Nanobody mutants against the HK97 gp10 family phage protein of Crocosphaera watsonii

Target sequence: MMSNNHELRLNIAEVNEVIKQAFVETALLYSAKNTEVISEVGAFSSHPDSDIVDNGILRSRQTLDFPGNTEADLYWPVEYAAYVHEGYIRRNGTVVTGRPWTELAAERLDINQTFSTLVDEGLE

Starting nanobody, numbered sequentially like the target: QVQLVESGGGLVQAEGSLRLSCLVSGDISFYYAMGWYRQAPGKQREFVARIYLTDNTYYADSVRGRFTISKDNSKKTLYLQMGSLQPEDTAVYYCRLTSGDDYWGQGTQVTVSS

In silico complex, binder last:
């Protein structure tokens, strides 16, 4: 429903679509940033000569689902994912340092700034 | 220091087709979205189509099914394929690129005669 003199008029349905688009695109960009970090050799100083995904399984199993309009689930259904992310202690007492790729991805892609930028772009 | 230059506008008869191009020049390290907007005389500029870095596309209801947005990253060019054109599509069409900053082209005139 449009009018010739709507310079400042906002349609609620149009605003909702902009917010939905911005949310989906932000989630997709964050997912891509996780893939990038997982694949980067030396992303973590504790493992300077390797990436996280020596055989590619963690990267290939990364999954992004949208169960609702403003809800996204990003996950890795791989039994060892939590150990890689959080670290662990071996039976002989050796500490394996965690590589929290989700946190590094969030440092490299500012989710709040990305979302607000995409909302602002869509509302112009 | 990013510049957007539109081309491909012109005069076309109703039910005709046009393809607009938008050449992106300058240093682009990252962007979120590119899009097309249009402004008819005496009206506010309105959204036409958007393509995100992810390649997802969105269209205004008035053009859905008739217009197609696409991009060619190797040529740094955004496209708008416009089909089934009507006199109501007459406007200046602007290219937009959204990054940390917001960039607009100079516009290209599209005139659809009845």
């Amino acid at each position: 429903m449009m009018s010739n003199n709507h310079e400042l008029r906002l349609n609620i349905a149009e605003v909702n679509e902009v917010i939905k688009q911005a949310f989906v695109e932000t989630a997709l960009l964050y997912s891509a940033k996780n893939t990038e970090v997982i694949s980067e050799v030396g992303a973590f100083s504790s493992h300077p000569d390797s990436d996280i995904v020596d055989n590619g399984i963690l990267r290939s199993r990364q999954t992004l689902d949208f169960p609702g309009n403003t809800e996204a689930d990003l996950y890795w259904p791989v039994e060892y994912a939590a150990y890689v992310h959080e670290g662990y202690i071996r039976r002989n007492g050796t500490v394996v340092t965690g590589r929290p790729w989700t946190e590094l991805a969030a440092e490299r892609l500012d989710i709040n700034q990305t979302f607000s930028t995409l909302v602002d772009e869509g509302l112009e | 220091q990013v510049q957007l230059v539109e081309s491909g506008g012109g005069l076309v008869q109703a039910e005709g087709s046009l393809r607009l191009s938008c050449l992106v020049s300058g240093d682009i390290s990252f962007y979120y979205a590119m899009g097309w907007y249009r402004q008819a005389p005496g009206k506010q500029r309105e959204f036409v189509a958007r393509i995100y870095l992810t390649d997802n596309t969105y269209y205004a209801d008035s053009v859905r099914g008739r217009f197609t947005i696409s991009k060619d990253n190797s040529k740094k060019t955004l496209y708008l394929q416009m089909g089934s054109l009507q006199p109501e599509d007459t406007a200046v069409y602007y290219c937009r690129l959204t990054s940390g900053d917001d960039y607009w082209g100079q516009g290209t005139q599209v005139t659809v005669s009845s």

All structures and outcomes here are computed predictions, and none has been confirmed by experiment.

Q: The nanobody's T54, in CDR2, hydrogen-bonds to target E25 and rests against L28 and L29, while G100 and D102 in CDR3 make no lasting contact. What do T54S, G100S and D102V do together?

A: The mutant scores far above the start and becomes the best design so far. S54 keeps its hydroxyl, the E25 bond and the L28 contact but leaves L29, and neither CDR3 swap engages the target. Elsewhere, binder A33 meets E121, Y37 moves from E121 to E124, and R50 gives up Q21 and takes over R96's bond to the E121 backbone. The interface may settle more comfortably, but no single swap can be credited.

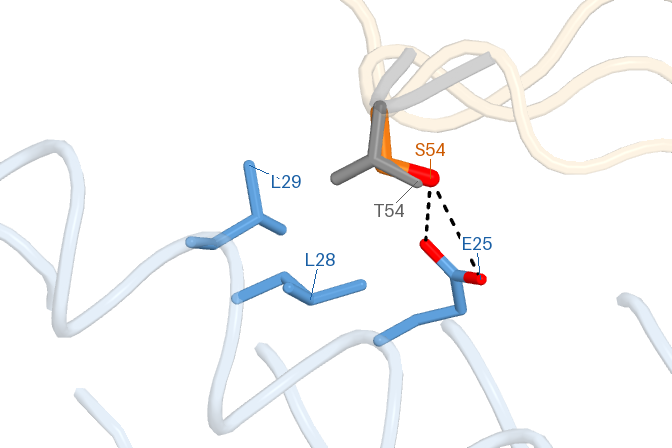
T54S beside target E25, L28 and L29, with the old side chain gray, the new one orange and target residues blue. These views use one predicted model apiece and draw its polar contacts as dashes; the text counts only contacts that most of the models share.

Q: In CDR2, Y52 lies against target E25 and L118, and S54 bonds to E25. How do Y52R and S54D fare?

A: They are predicted to be severely damaging, and no reliable binding arrangement emerges. Aspartate may repel E25, while arginine gives up the ring that covers L118.

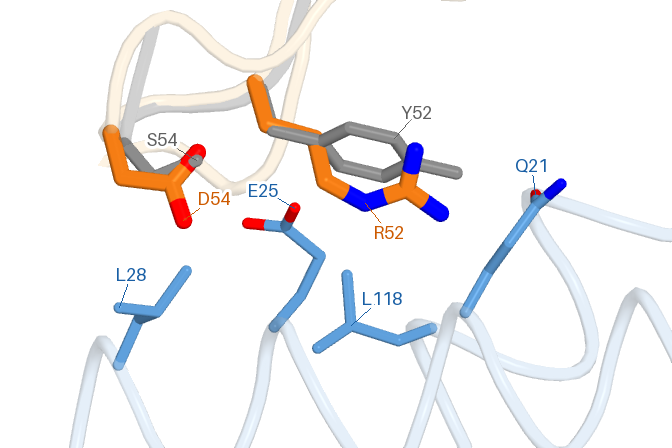
Y52R and S54D overlaid on the earlier pose, near target Q21, E25, L28 and L118.

Q: In CDR1, Y32 covers target L29, T114, T117 and L118, and A33 touches E121. D55 in CDR2 has no regular partner. What follows from Y32L, A33P and D55G?

A: This mutant is expected to be a much weaker binder, and its placement is uncertain. Leucine may be too small to replace the ring, though the other swaps could also alter the loops.

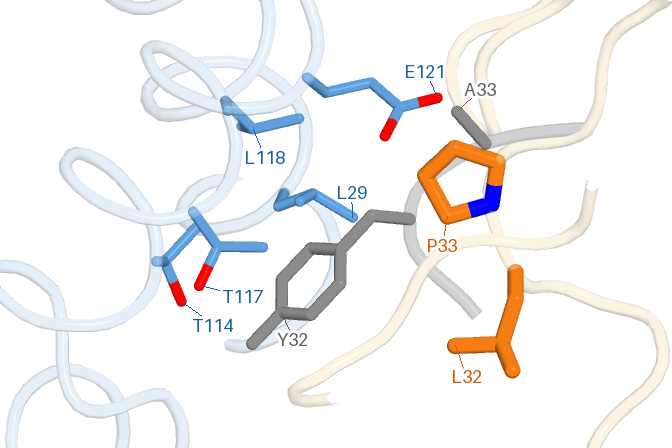
Y32L and A33P overlaid on the earlier pose, near target L29, T114, L118 and E121.

Q: Next to the patch under Y32, the binder's L53 touches target L29. What happens with Y32T and L53F?

A: The pair scores below the best design so far. T32 holds L29 and L118 but loses T114 and T117, while F53 adds target A32. Binder F30 reaches L109 and Y52 reaches Q21, but T98 stops packing against E121. The gains apparently do not repay the losses.

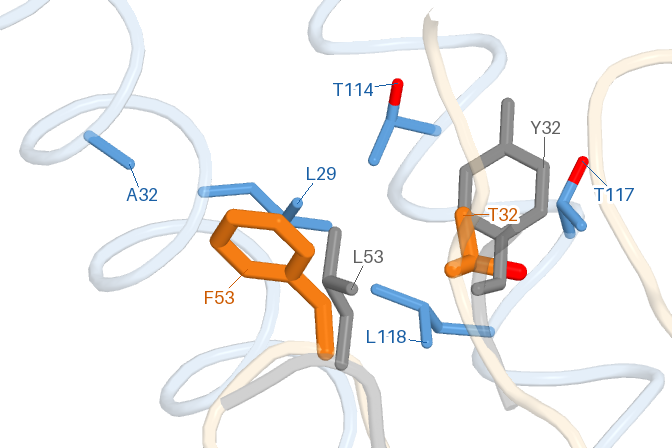
Y32T and L53F with target L29, A32, T114, T117 and L118.

Q: The binder's Y52 and N56 both touch target E25, N56 through a hydrogen bond. How does CDR2 respond to Y52W and N56F?

A: A much weaker binder is expected, with no dependable model of the complex. Phenylalanine cannot replace the amide's hydrogen bond, and the larger rings may crowd the helix.

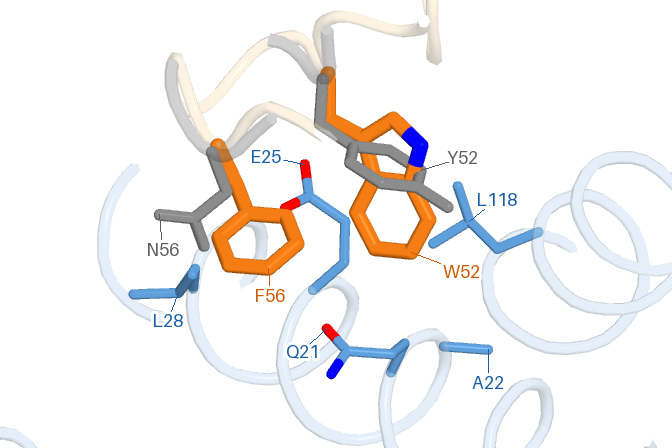
Y52W and N56F near target Q21, E25, L28 and L118.

Q: The binder's A33 touches target E121, and Y58 in CDR2 leans on Q21. What is the effect of A33R with Y58Q?

A: The mutant scores far below the best design so far and cannot be placed reliably. Arginine could pair with glutamate, but may be too long for this spot, and glutamine removes the flat surface facing Q21.

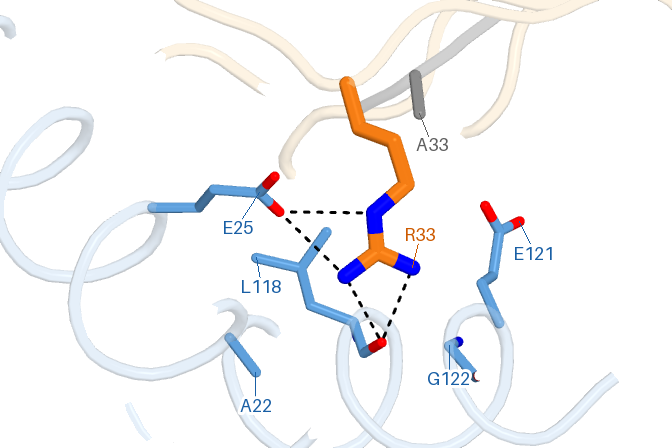
A33R near target E25, L118 and E121.

Q: The binder's Y32 and L53 share target L29. What comes of Y32H and L53V?

A: The prediction is heavy damage, with the docking left unresolved. Both side chains shrink and histidine is more polar, so the target's leucines probably lose cover.

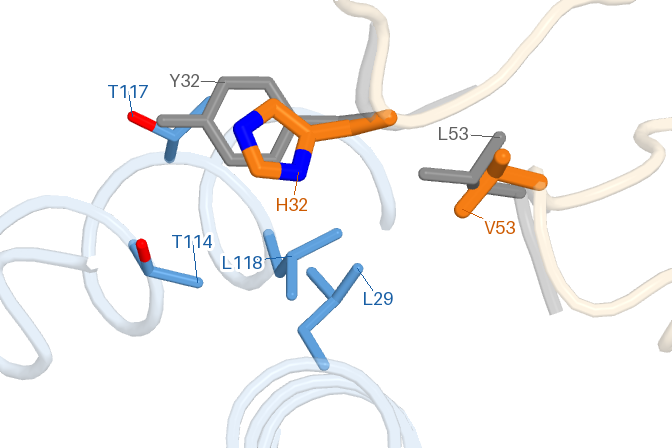
Y32H and L53V overlaid on the earlier pose, near target L29, T114, T117 and L118.

Q: In CDR2, R50 forms a salt bridge with target E121, Y52 touches E25 and L118, and S54 bonds to E25. What about R50V, Y52F and S54Y?

A: Binding is expected to be far weaker, and no trustworthy arrangement appears. Valine cannot form the salt bridge, a plausible cost, although tyrosine may also be too bulky at 54.

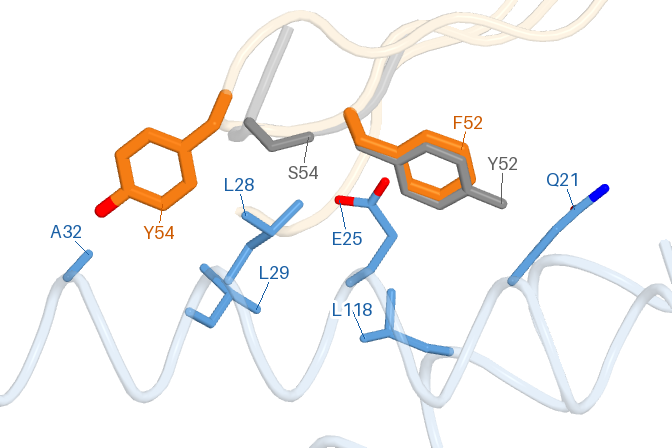
Y52F and S54Y overlaid on the earlier pose, near target Q21, E25, L28 and L118.

Q: The binder's Y58 touches target Q21, and R96 in CDR3 pairs with both E121 and E124. How do Y58E and R96Y score?

A: They score far below the best design so far, without a settled complex. Removing a positive charge and adding a negative one probably suits this acidic surface poorly.

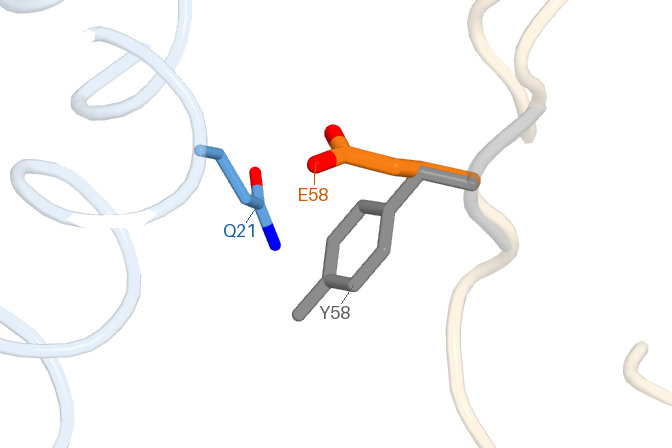
Y58E overlaid on the earlier pose, beside target Q21.

Q: Y32H and L53V return at the binder positions flanking target L29, now with Y58K at the residue facing Q21. What results?

A: The combination is predicted to be strongly damaging. Here a complex does form, with H32 keeping the tyrosine's partners, but V53 and K58 lose their hold. Binder A33 leaves E121, while Y52 picks up Q21. Lost CDR2 packing may explain part of the decline.

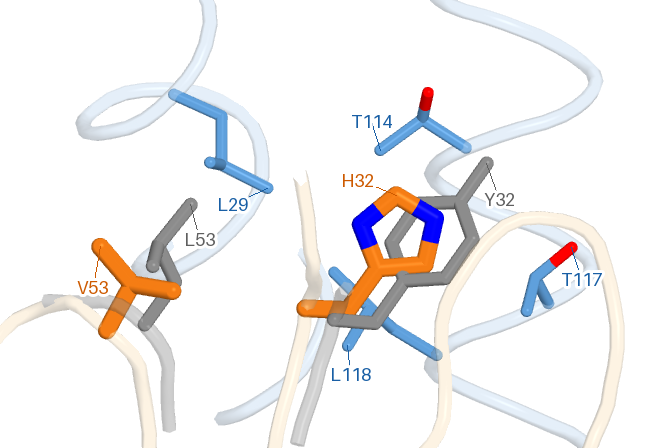
Y32H and L53V with target L29, T114, T117 and L118.

Q: The binder's Y32 spans target L29 to L118, and R96 bridges E121 and E124. What do Y32W and R96N bring?

A: A far weaker binder is expected, and its position is unclear. Asparagine is short and neutral, so the salt bridges cannot survive, and tryptophan's own effect cannot be separated out.

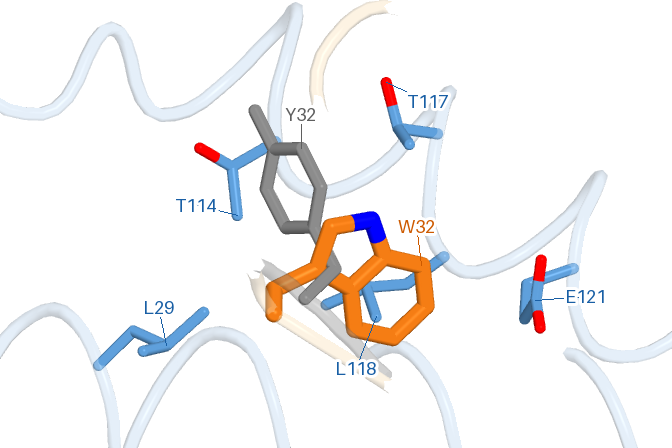
Y32W overlaid on the earlier pose, near target L29, T114, L118 and E121.

Q: The binder's Y32 and Y52 both contact target L118. What if R96 stays and the swaps are Y32W and Y52R?

A: This mutant also scores far below the best design so far, with no credible docking. Changing both rings may spoil the fit around L118.

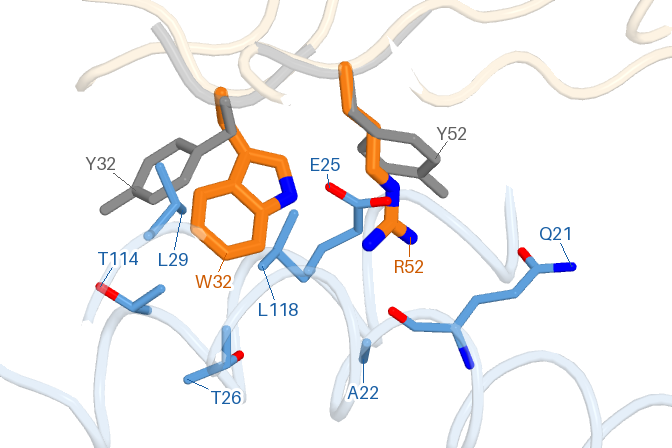
Y32W and Y52R overlaid on the earlier pose, near target E25, L29, T114 and L118.

Q: The binder's A33 touches target E121, T98 in CDR3 hydrogen-bonds to it, and L53 touches L29. How do A33D, L53W and T98V fare?

A: They are predicted to be very damaging, and the model finds no convincing fit. Aspartate puts like charge beside E121 while valine removes a hydroxyl that bonds to it, and either could be costly.

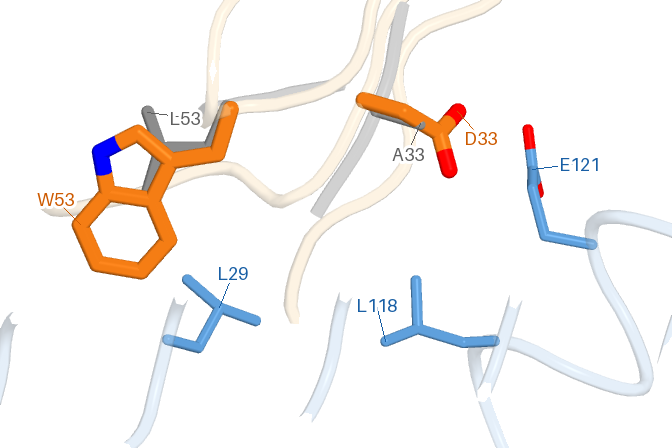
L53W and A33D overlaid on the earlier pose, near target L29, L118 and E121.

Q: The binder's Y52 and S54 meet target E25, and T98 bonds to E121. What follows from Y52R, S54N and T98Y?

A: Expected binding is much weaker, with no well-defined complex. Arginine at 52 again fails to pay off despite the nearby glutamate, and larger residues at 54 and 98 may disrupt the close hydrogen bonds.

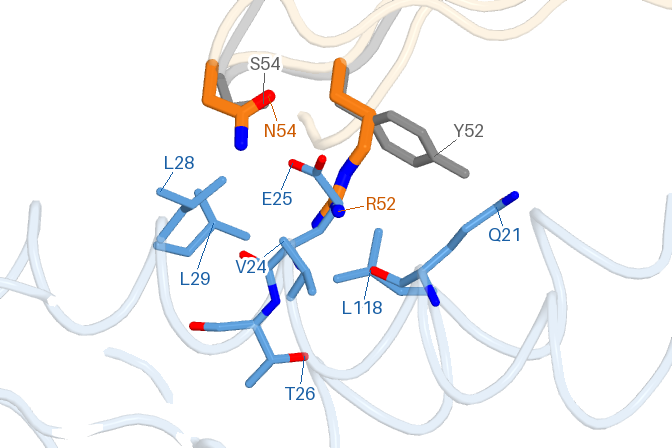
Y52R and S54N overlaid on the earlier pose, near target Q21, E25, L28 and L118.

Q: The binder's Y32 covers the patch around target L118, and R50 holds E121 by its side chain and backbone. What do Y32V and R50Y do?

A: The score falls far below the best design so far, and the docking is uncertain. Valine offers less surface and tyrosine no positive charge, so both regions probably suffer.

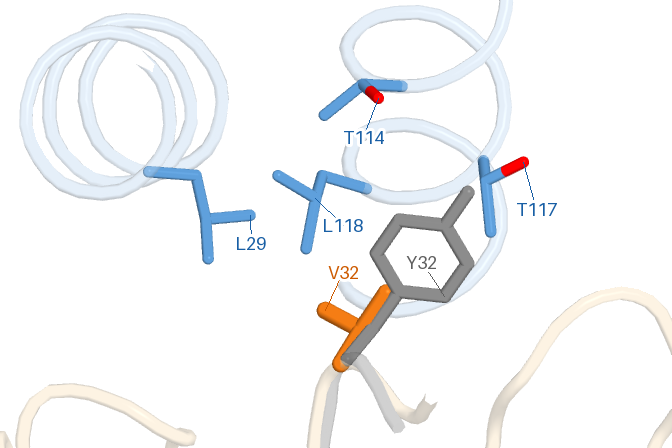
Y32V overlaid on the earlier pose, near target L29, T114, T117 and L118.

Q: The binder's N56 hydrogen-bonds to target E25, and T98 to E121. What is the effect of N56G and T98S?

A: The pair is predicted to be highly damaging. S98 preserves the E121 bond and R96 adds packing there, but G56 only grazes E25, and Y32 slips off L29. Losing the amide is a likely cause, though it is not tested alone.

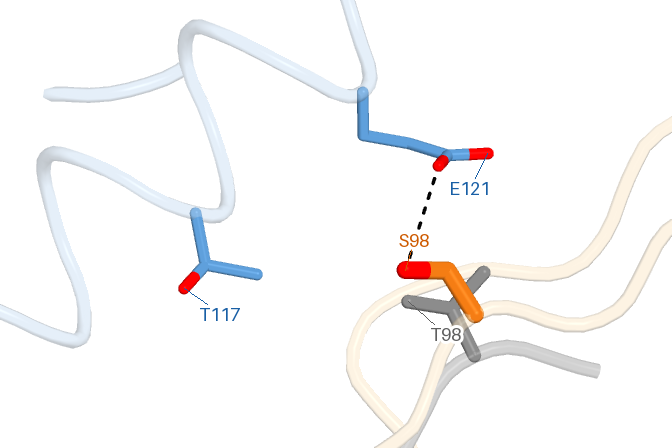
T98S with target T117 and E121.

Q: The binder's Y32 touches target L29 and L118, A33 touches E121, and R96 pairs with E121 and E124. What comes of Y32W, A33G and R96S?

A: The mutant is expected to be a far weaker binder and has no reliable placement. As with the other swaps at 96, the missing salt bridges are a plausible reason, and glycine may also loosen CDR1.

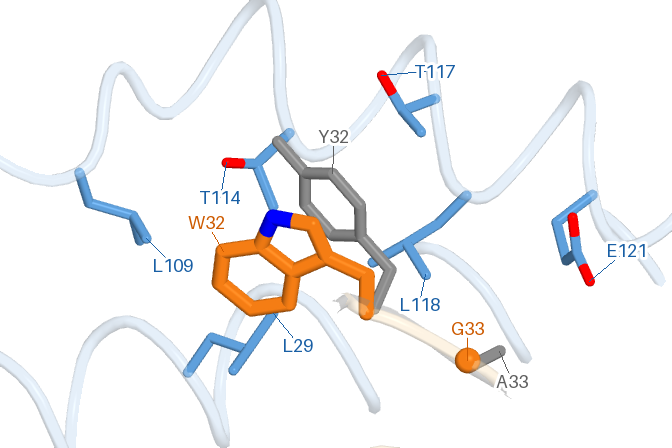
Y32W and A33G overlaid on the earlier pose, near target L29, T114, L118 and E121.

Q: The binder's A33 touches target E121, while S100 in CDR3 has no lasting partner. How do A33P and S100K fare?

A: They are predicted to be advantageous, and the mutant becomes the best design so far. The nanobody shifts, with P33 nestling against E25, L29 and L118. K100 lies along D110 and Q113 and makes backbone hydrogen bonds to Q113 and T117. Binder Y32 leaves T114, T117 and L118, while Y31 gains target L29 and A32, and S29 bonds to E36. The contact area seems to spread usefully. Since A33P also appears with Y32L and D55G in a much poorer mutant, its value probably depends on context, and neither swap earns sole credit.

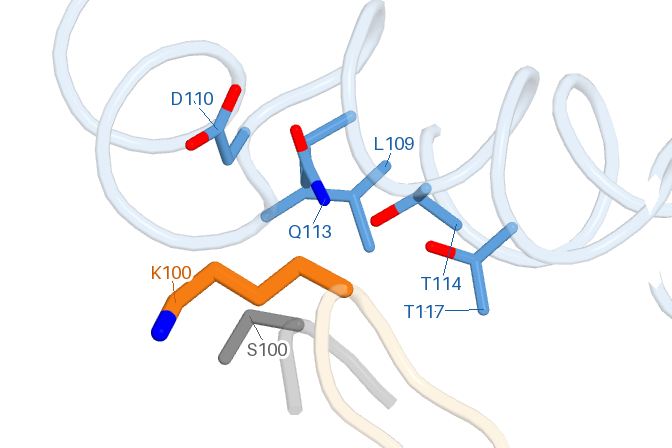
S100K near target D110, Q113 and T117, with the old binder overlaid on the new pose.

This mutant is the best overall, carrying A33P, T54S, G100K and D102V relative to the start. It is expected to be a much stronger binder than the starting nanobody, although its modelled interface is only moderately certain.

Final sequence: QVQLVESGGGLVQAEGSLRLSCLVSGDISFYYPMGWYRQAPGKQREFVARIYLSDNTYYADSVRGRFTISKDNSKKTLYLQMGSLQPEDTAVYYCRLTSKDVYWGQGTQVTVSS

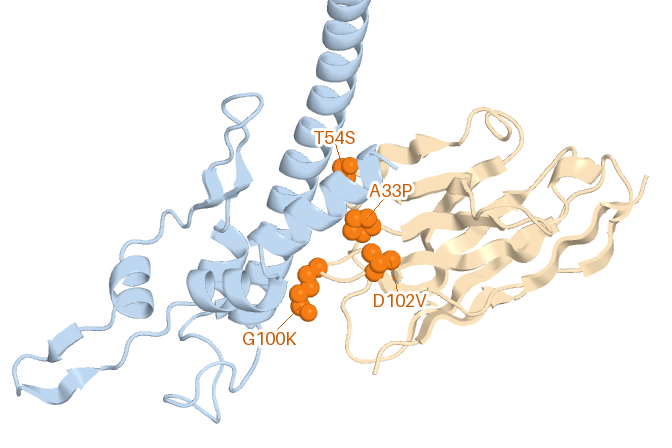
The final complex, with the target pale blue, the binder pale orange and side chains that differ from the start as orange spheres.

The predictions favor positive charge facing the target's acidic end: binder R50 pairs with E121, and R96 with E121 and E124, supported by hydroxyls from T98 and Y37. Around target L28, L29 and L118, they favor hydrophobic cover from binder Y32, P33 and L53, with Y31 extending toward target K33 and E36. Target Q21 and E25 suit the ring of Y52 and hydrogen bonds from N56, Y58 and the backbone at 53 and 54, where serine keeps the side chain small. A long, positive residue at 100 adds reach toward D110 and Q113.

The predictions disfavor removing either arginine, replacing the tyrosines at 32, 52 or 58, adding acidic residues near the target's glutamates, and crowding positions 54, 56 or 98. Every mutant combines several swaps, so these preferences are inferences from combinations.